# Editing a nanobody against Kin of IRRE-like protein 3

Target, Kin of IRRE-like protein 3: GSSGSSGTLTVNGPPIISSTQTQHALHGEKGQIKCFIRSTPPPDRIAWSWKENVLESGTSGRYTVETISTEEGVISTLTISNIVRADFQTIYNCTAWNSFGSDTEIIRLKEQGSEMSGPSSG

Starting nanobody, numbered sequentially along the chain: QVQLQESGGGLVQAGGSLRLSCAAAGRTDSISDVGWFRQAPGKEREFVGTMNLIAGLTYYADSVKGRFIISRDNAKNTVYLQMNSLKPEDTAVYYCAATLKDEKGSEGFQYWGQGTQVTVSS

Structure prediction before any mutation:
Amino acid sequence: GSSGSSGTLTVNGPPIISSTQTQHALHGEKGQIKCFIRSTPPPDRIAWSWKENVLESGTSGRYTVETISTEEGVISTLTISNIVRADFQTIYNCTAWNSFGSDTEIIRLKEQGSEMSGPSSG
Amino acid sequence: QVQLQESGGGLVQAGGSLRLSCAAAGRTDSISDVGWFRQAPGKEREFVGTMNLIAGLTYYADSVKGRFIISRDNAKNTVYLQMNSLKPEDTAVYYCAATLKDEKGSEGFQYWGQGTQVTVSS
Repeated sequence: GSSGSSGTLTVNGPPIISSTQTQHALHGEKGQIKCFIRSTPPPDRIAWSWKENVLESGTSGRYTVETISTEEGVISTLTISNIVRADFQTIYNCTAWNSFGSDTEIIRLKEQGSEMSGPSSG
Repeated sequence: QVQLQESGGGLVQAGGSLRLSCAAAGRTDSISDVGWFRQAPGKEREFVGTMNLIAGLTYYADSVKGRFIISRDNAKNTVYLQMNSLKPEDTAVYYCAATLKDEKGSEGFQYWGQGTQVTVSS
């Protein structure tokens, strides 16, 4: 940008990430973690990270990142092809950047069935 | 509140290296992001790079990728900018800036240092 100062307009600012901080998966099945990003200007980069791994797009091992734009923002999805026990003890970070800053959402996986059944059954 | 103080600027020959420090005081355990910016005389302030302290990930402007490295020392509440392969066009006042965890969604970096001059002679 050509602005002489940061954060001077009501529209521009760092990305804002909103996601459920606990998301669910089943051992031995495919799992997905989603990250919802509102960013004006649009994000320059989005990355998923866990332990010492970083994945921005495409597939690496058991992990795939796909990013799509929607009317209300950007959705980044980390897909884990085969959930293992260690995945429930791992912290997954979703981070987005633009020229005004960054935001990170910390997401944990919980094994489905370790809490109450879904409320839609009631 | 957070107070930031840059140091390590000076005069260096083209091709040389210099390391800047950004020492933080105050609510240092609440800092989520540290960014480096620069401003040459008569030009607008320019993004250099940032470290998201939550994810431990960095992001750099294209003009400095591969030459500049951001790192941190948590014991000293200090973030560094290692500048290698310096060029005359890197001459500027360098600023560090910070965002706090509980101020996500604000208009970008809100806490700024006073700046340190870097001059690269040809």

All structures and binding changes here are computed predictions, and none has been confirmed by measurement.

## 1. What does A55L do in the binder's CDR2?

Prediction: Affinity falls sharply from that of the starting design, the first reference. A55 only grazes target S49, N93, T95 and T104, and the mutant has no reliable pose. Leucine may be too bulky to lie this close to the target's strands.

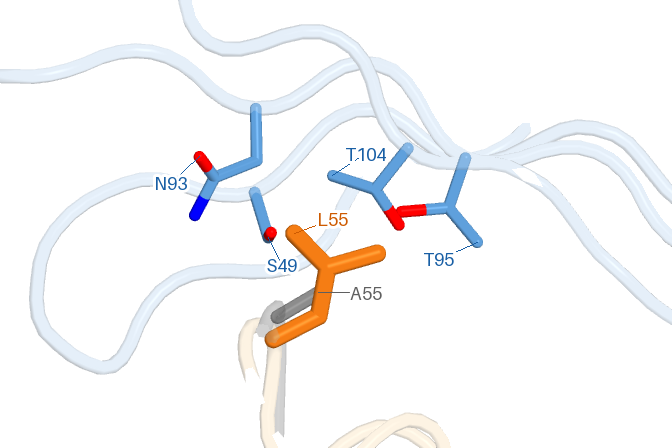
A55L laid onto the earlier pose near target S49, N93, T95 and T104, with the old side chain gray, the new one orange and target residues blue. In every panel, a dashed line is a polar contact in that particular model; the text follows the consensus of the predictions, so the two can differ.

## 2. How does Y59S in CDR2 fare?

Prediction: The edit is harmless, scoring about level with the reference, which stays. The tyrosine hydrogen-bonds to target D44 and packs against D44, R45 and W97. Serine keeps only the W97 contact, suggesting that the others are dispensable.

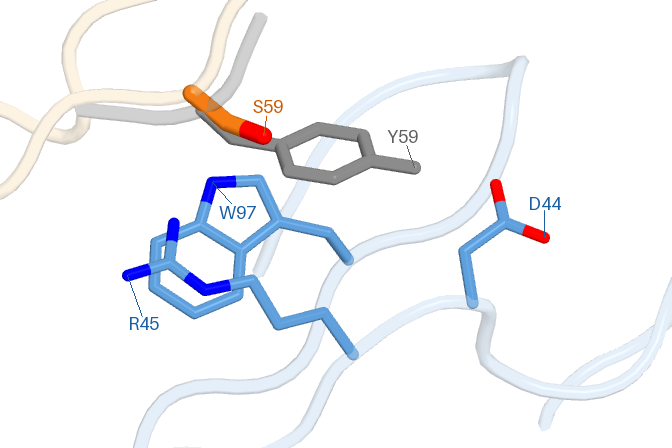
Y59S with target D44, R45 and W97.

## 3. What comes of D33E+S106R, in CDR1 and CDR3?

Prediction: The mutant binds more tightly and becomes the reference. Binder D33 hydrogen-bonds to target S102. The longer glutamate keeps that bond, adds one to the S102 backbone and packs against G101 and S102. Binder residue 106 just brushes target P14 either way. Glutamate's reach is a plausible cause, but neither edit is tested alone.

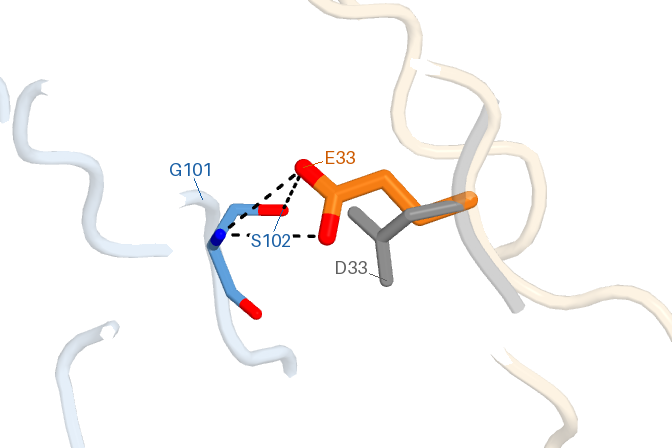
D33E with target G101 and S102.

## 4. What is the effect of F109L in CDR3?

Prediction: Affinity drops steeply. F109 rests against target G101, whereas leucine makes no lasting contact. The pose shifts, with binder K101 gaining a salt bridge to target D103 and binder L57 losing target V54. A flat ring probably suits the backbone exposed at a glycine better than a branched side chain does.

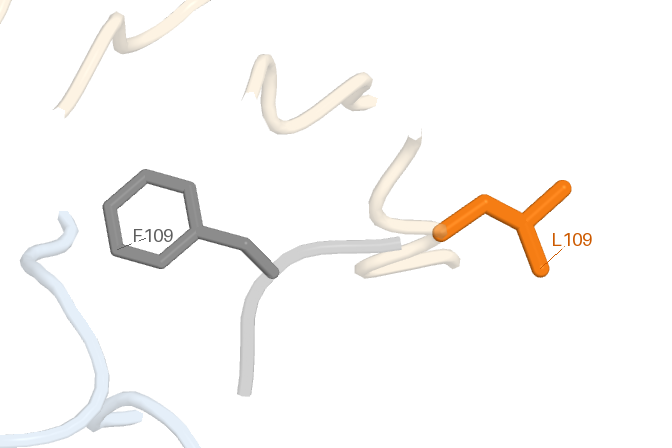
F109L, with the old binder laid onto the new pose and no target residue near enough to draw.

## 5. How does N52H+L57E in CDR2 compare?

Prediction: It scores far below the reference. Binder N52 hydrogen-bonds to target S102 and T104, and binder L57 packs against target V54 and W97. The mutant cannot be placed with confidence. Histidine may disrupt the bonds, or glutamate may put a charge against a hydrophobic patch.

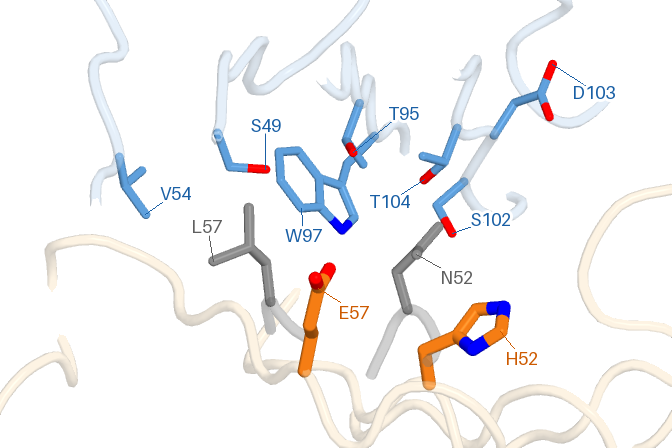
N52H+L57E with target V54, W97, S102 and T104.

## 6. What happens with L57N+E107D, in CDR2 and CDR3?

Prediction: Binding is much weaker. In the reference, L57 lies against target V54 and W97, and E107 against target V11. No dependable pose emerges for the mutant. Polar asparagine may suit its patch poorly and the shorter aspartate may fall short of V11, but their effects cannot be separated.

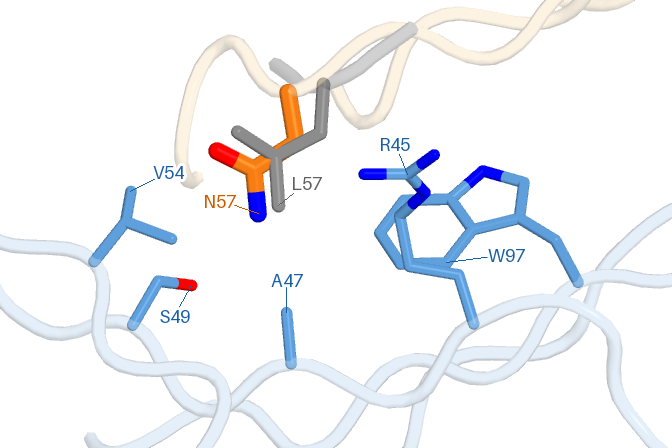
L57N with target V54 and W97.

## 7. Where does R106G+F109W in CDR3 lead?

Prediction: Affinity falls. Binder residue 106 still only skims target P14. Tryptophan keeps phenylalanine's contact with target G101, and adds packing against F100 and a hydrogen bond to its backbone. These added contacts do not explain the decline, which could come from either edit.

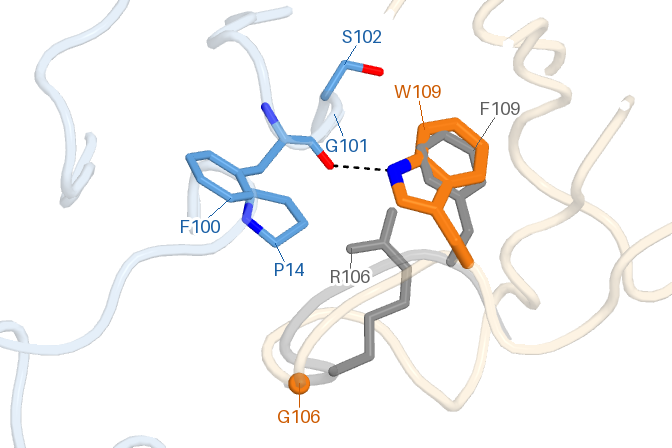
R106G+F109W with target P14, F100 and G101.

## 8. What does T58L change in CDR2?

Prediction: Affinity rises, and this mutant is the new reference. Threonine and leucine both make a backbone hydrogen bond with target R45, so the contacts do not account for the gain. Leucine might act indirectly, through the shape of the binder's own strand.

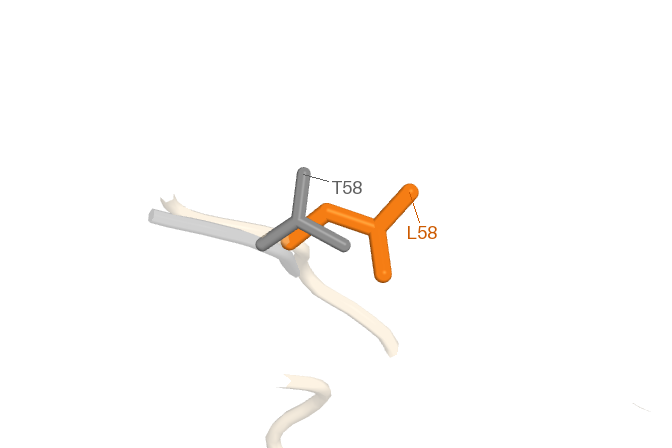
T58L, with no target residue near enough to draw.

## 9. What about Y59R in CDR2?

Prediction: The edit is very harmful. Tyrosine packs against target D44, R45 and W97, while arginine keeps W97 and forms a salt bridge with D44. Binder E33 and F109 both lose their packing on target G101. Since serine is tolerated here, the cost probably comes from introducing arginine, perhaps through its charge near target R45.

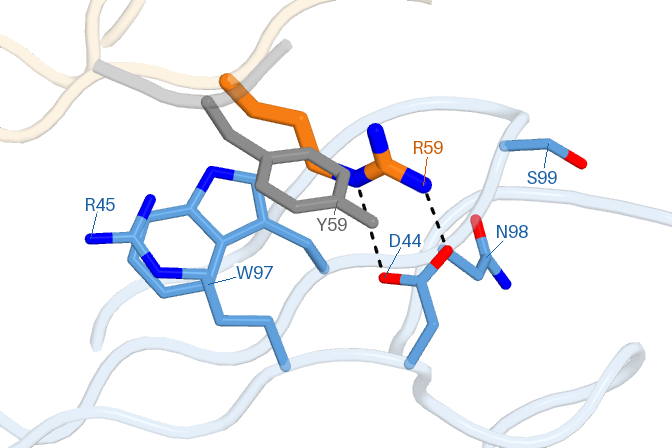
Y59R with target D44, R45 and W97.

## 10. How does T50R in CDR2 turn out?

Prediction: The mutant binds far more weakly. T50 makes only glancing contact with target W97, and with arginine the pose becomes uncertain. There may be too little room beside that ring for a long, charged side chain.

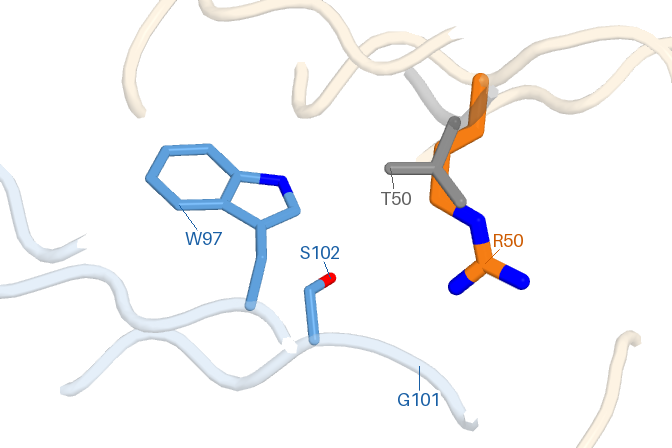
T50R with target W97, G101 and S102.

## 11. What follows from L58S+E107K, in CDR2 and CDR3?

Prediction: Affinity falls a long way. Serine keeps the backbone bond to target R45. Binder E107 grazes target P14, and lysine brushes N12, G13, P14 and F100. Binder N52 gains packing on target T95, while framework F47 loses target S99. Either the loss of the helpful leucine or the charge reversal could be responsible.

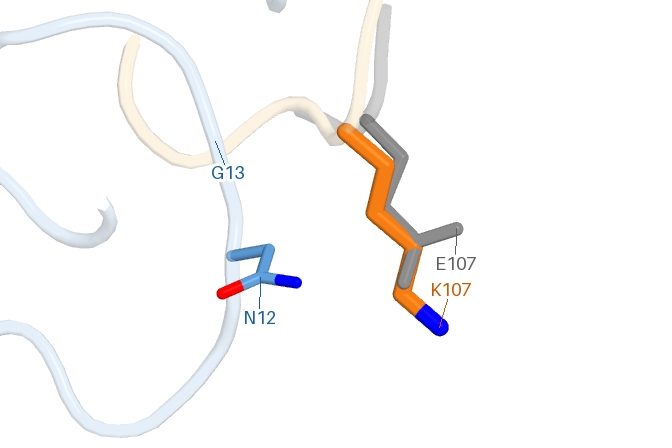
E107K near target N12 and G13, with the old binder laid onto the new pose.

## 12. What does L57E in CDR2 do by itself?

Prediction: It scores well below the reference, by a large margin. Leucine covers target W97, and the glutamate mutant has no trustworthy pose, plausibly because a carboxylate is a poor partner for the ring's face. This edit could explain the result of mutant 5, leaving the effect of N52H unknown.

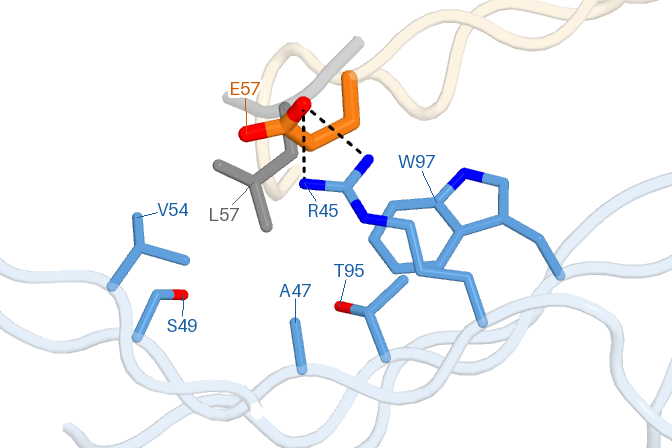
L57E with target V54, T95 and W97.

## 13. How does I54T+G108Y, in CDR2 and CDR3, fare?

Prediction: The pair is strongly harmful. I54 packs against target T104 and I106, while G108 lies at the edge of target P14 and F100. The mutant finds no convincing pose. Threonine offers less hydrophobic surface and tyrosine may crowd the target's loops, so either could be the cause.

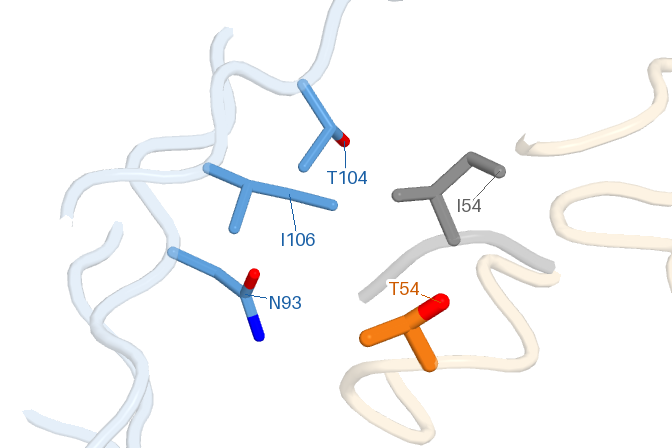
I54T with target N93, T104 and I106.

## 14. What comes of K104T+F109Y in CDR3?

Prediction: The mutant binds much more weakly. Binder K104 packs against target D103 and forms salt bridges with D103 and E105, whereas threonine holds no steady contact. Tyrosine keeps phenylalanine's packing on target G101. Losing a positive charge beside two acidic residues may matter, though the added hydroxyl cannot be ruled out.

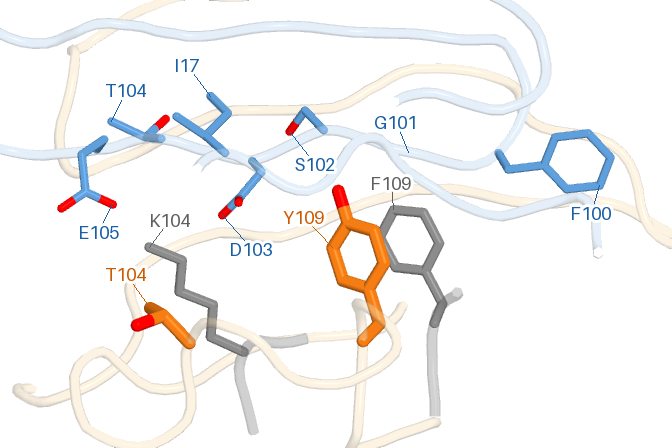
K104T+F109Y with target G101, D103 and E105.

## 15. What is the effect of Y59H+G105F, in CDR2 and CDR3?

Prediction: The mutant scores above the reference and replaces it. Histidine keeps tyrosine's packing on target R45 and W97 but gives up D44. Binder residue 105 has no lasting target contact before or after, and binder K104 loses its salt bridge to target D103. The contacts leave the gain unexplained, and neither edit can take sole credit.

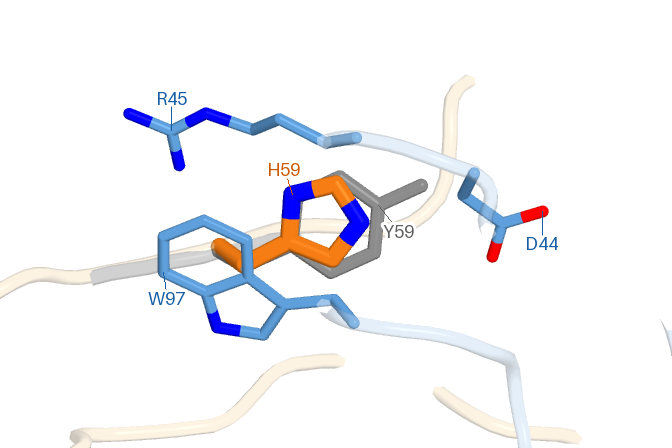
Y59H with target D44, R45 and W97.

## 16. What happens with L57W in CDR2?

Prediction: Affinity drops sharply. Leucine packs against target W97, but the tryptophan mutant cannot be positioned reliably. Hydrophobicity alone seems insufficient, and the larger side chain may not fit.

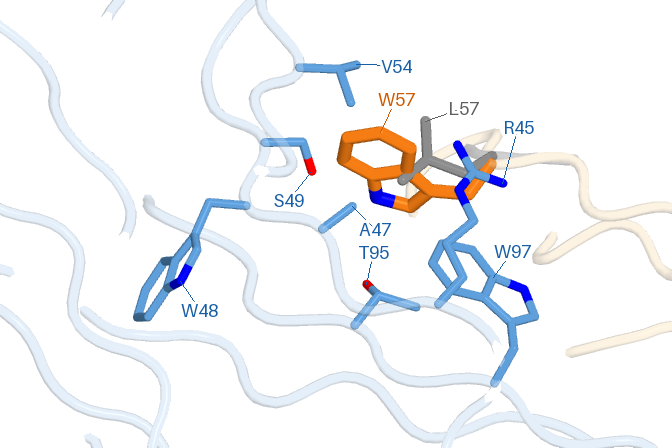
L57W laid onto the earlier pose, with target V54, T95 and W97.

## 17. How does L57T in CDR2 compare?

Prediction: Binding is far weaker. Replacing the leucine that lies on target W97 with short, polar threonine leaves no credible pose. Together with the glutamate and tryptophan mutants, this suggests that the site needs both leucine's size and its nonpolar character.

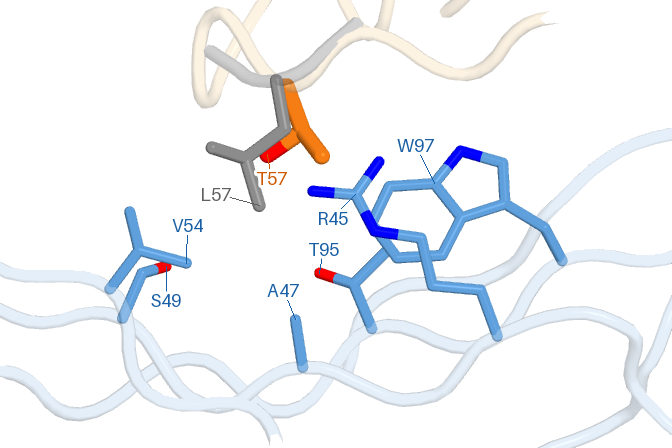
L57T laid onto the earlier pose, with target V54, T95 and W97.

## What does this target want from a binder?

The best design overall is mutant 15, which carries D33E+T58L+Y59H+G105F+S106R. It has a confidently modelled interface and is predicted to bind far more tightly than the starting nanobody.

Final sequence: QVQLQESGGGLVQAGGSLRLSCAAAGRTDSISEVGWFRQAPGKEREFVGTMNLIAGLLHYADSVKGRFIISRDNAKNTVYLQMNSLKPEDTAVYYCAATLKDEKFREGFQYWGQGTQVTVSS

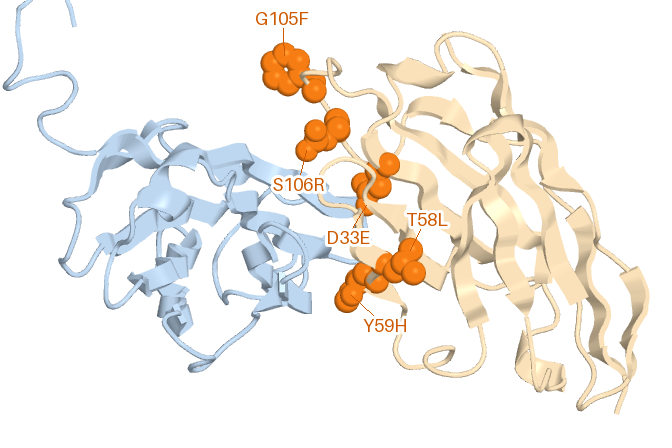
The final complex, with the target pale blue, the binder pale orange and the side chains that differ from the start as orange spheres.

The predictions favor a close-fitting CDR2 across the target's strands: leucine at binder 57 against target W97, hydrophobic I54 against target T104 and I106, and small residues at binder 50 and 55. Leucine is preferred at binder 58, whose backbone bonds to target R45. Binder 59 accepts tyrosine, serine or histidine beside target W97.

Around target S99 to T104, the favored design has hydrogen-bonding side chains, with E33 reaching target S102 and N52 reaching S102 and T104. It also places the rings of binder F109 on target F100 and G101, and of framework F47 on target S99. Binder E107 rests on target V11. Evidence for keeping N52, I54, K104 and E107 is less direct, since each is changed only alongside another edit.

The predictions argue against bulk at binder 50 or 55, charged, polar or oversized residues at 57, arginine at 59 and leucine at 109. An added salt bridge or hydrogen bond does not by itself mean higher predicted affinity.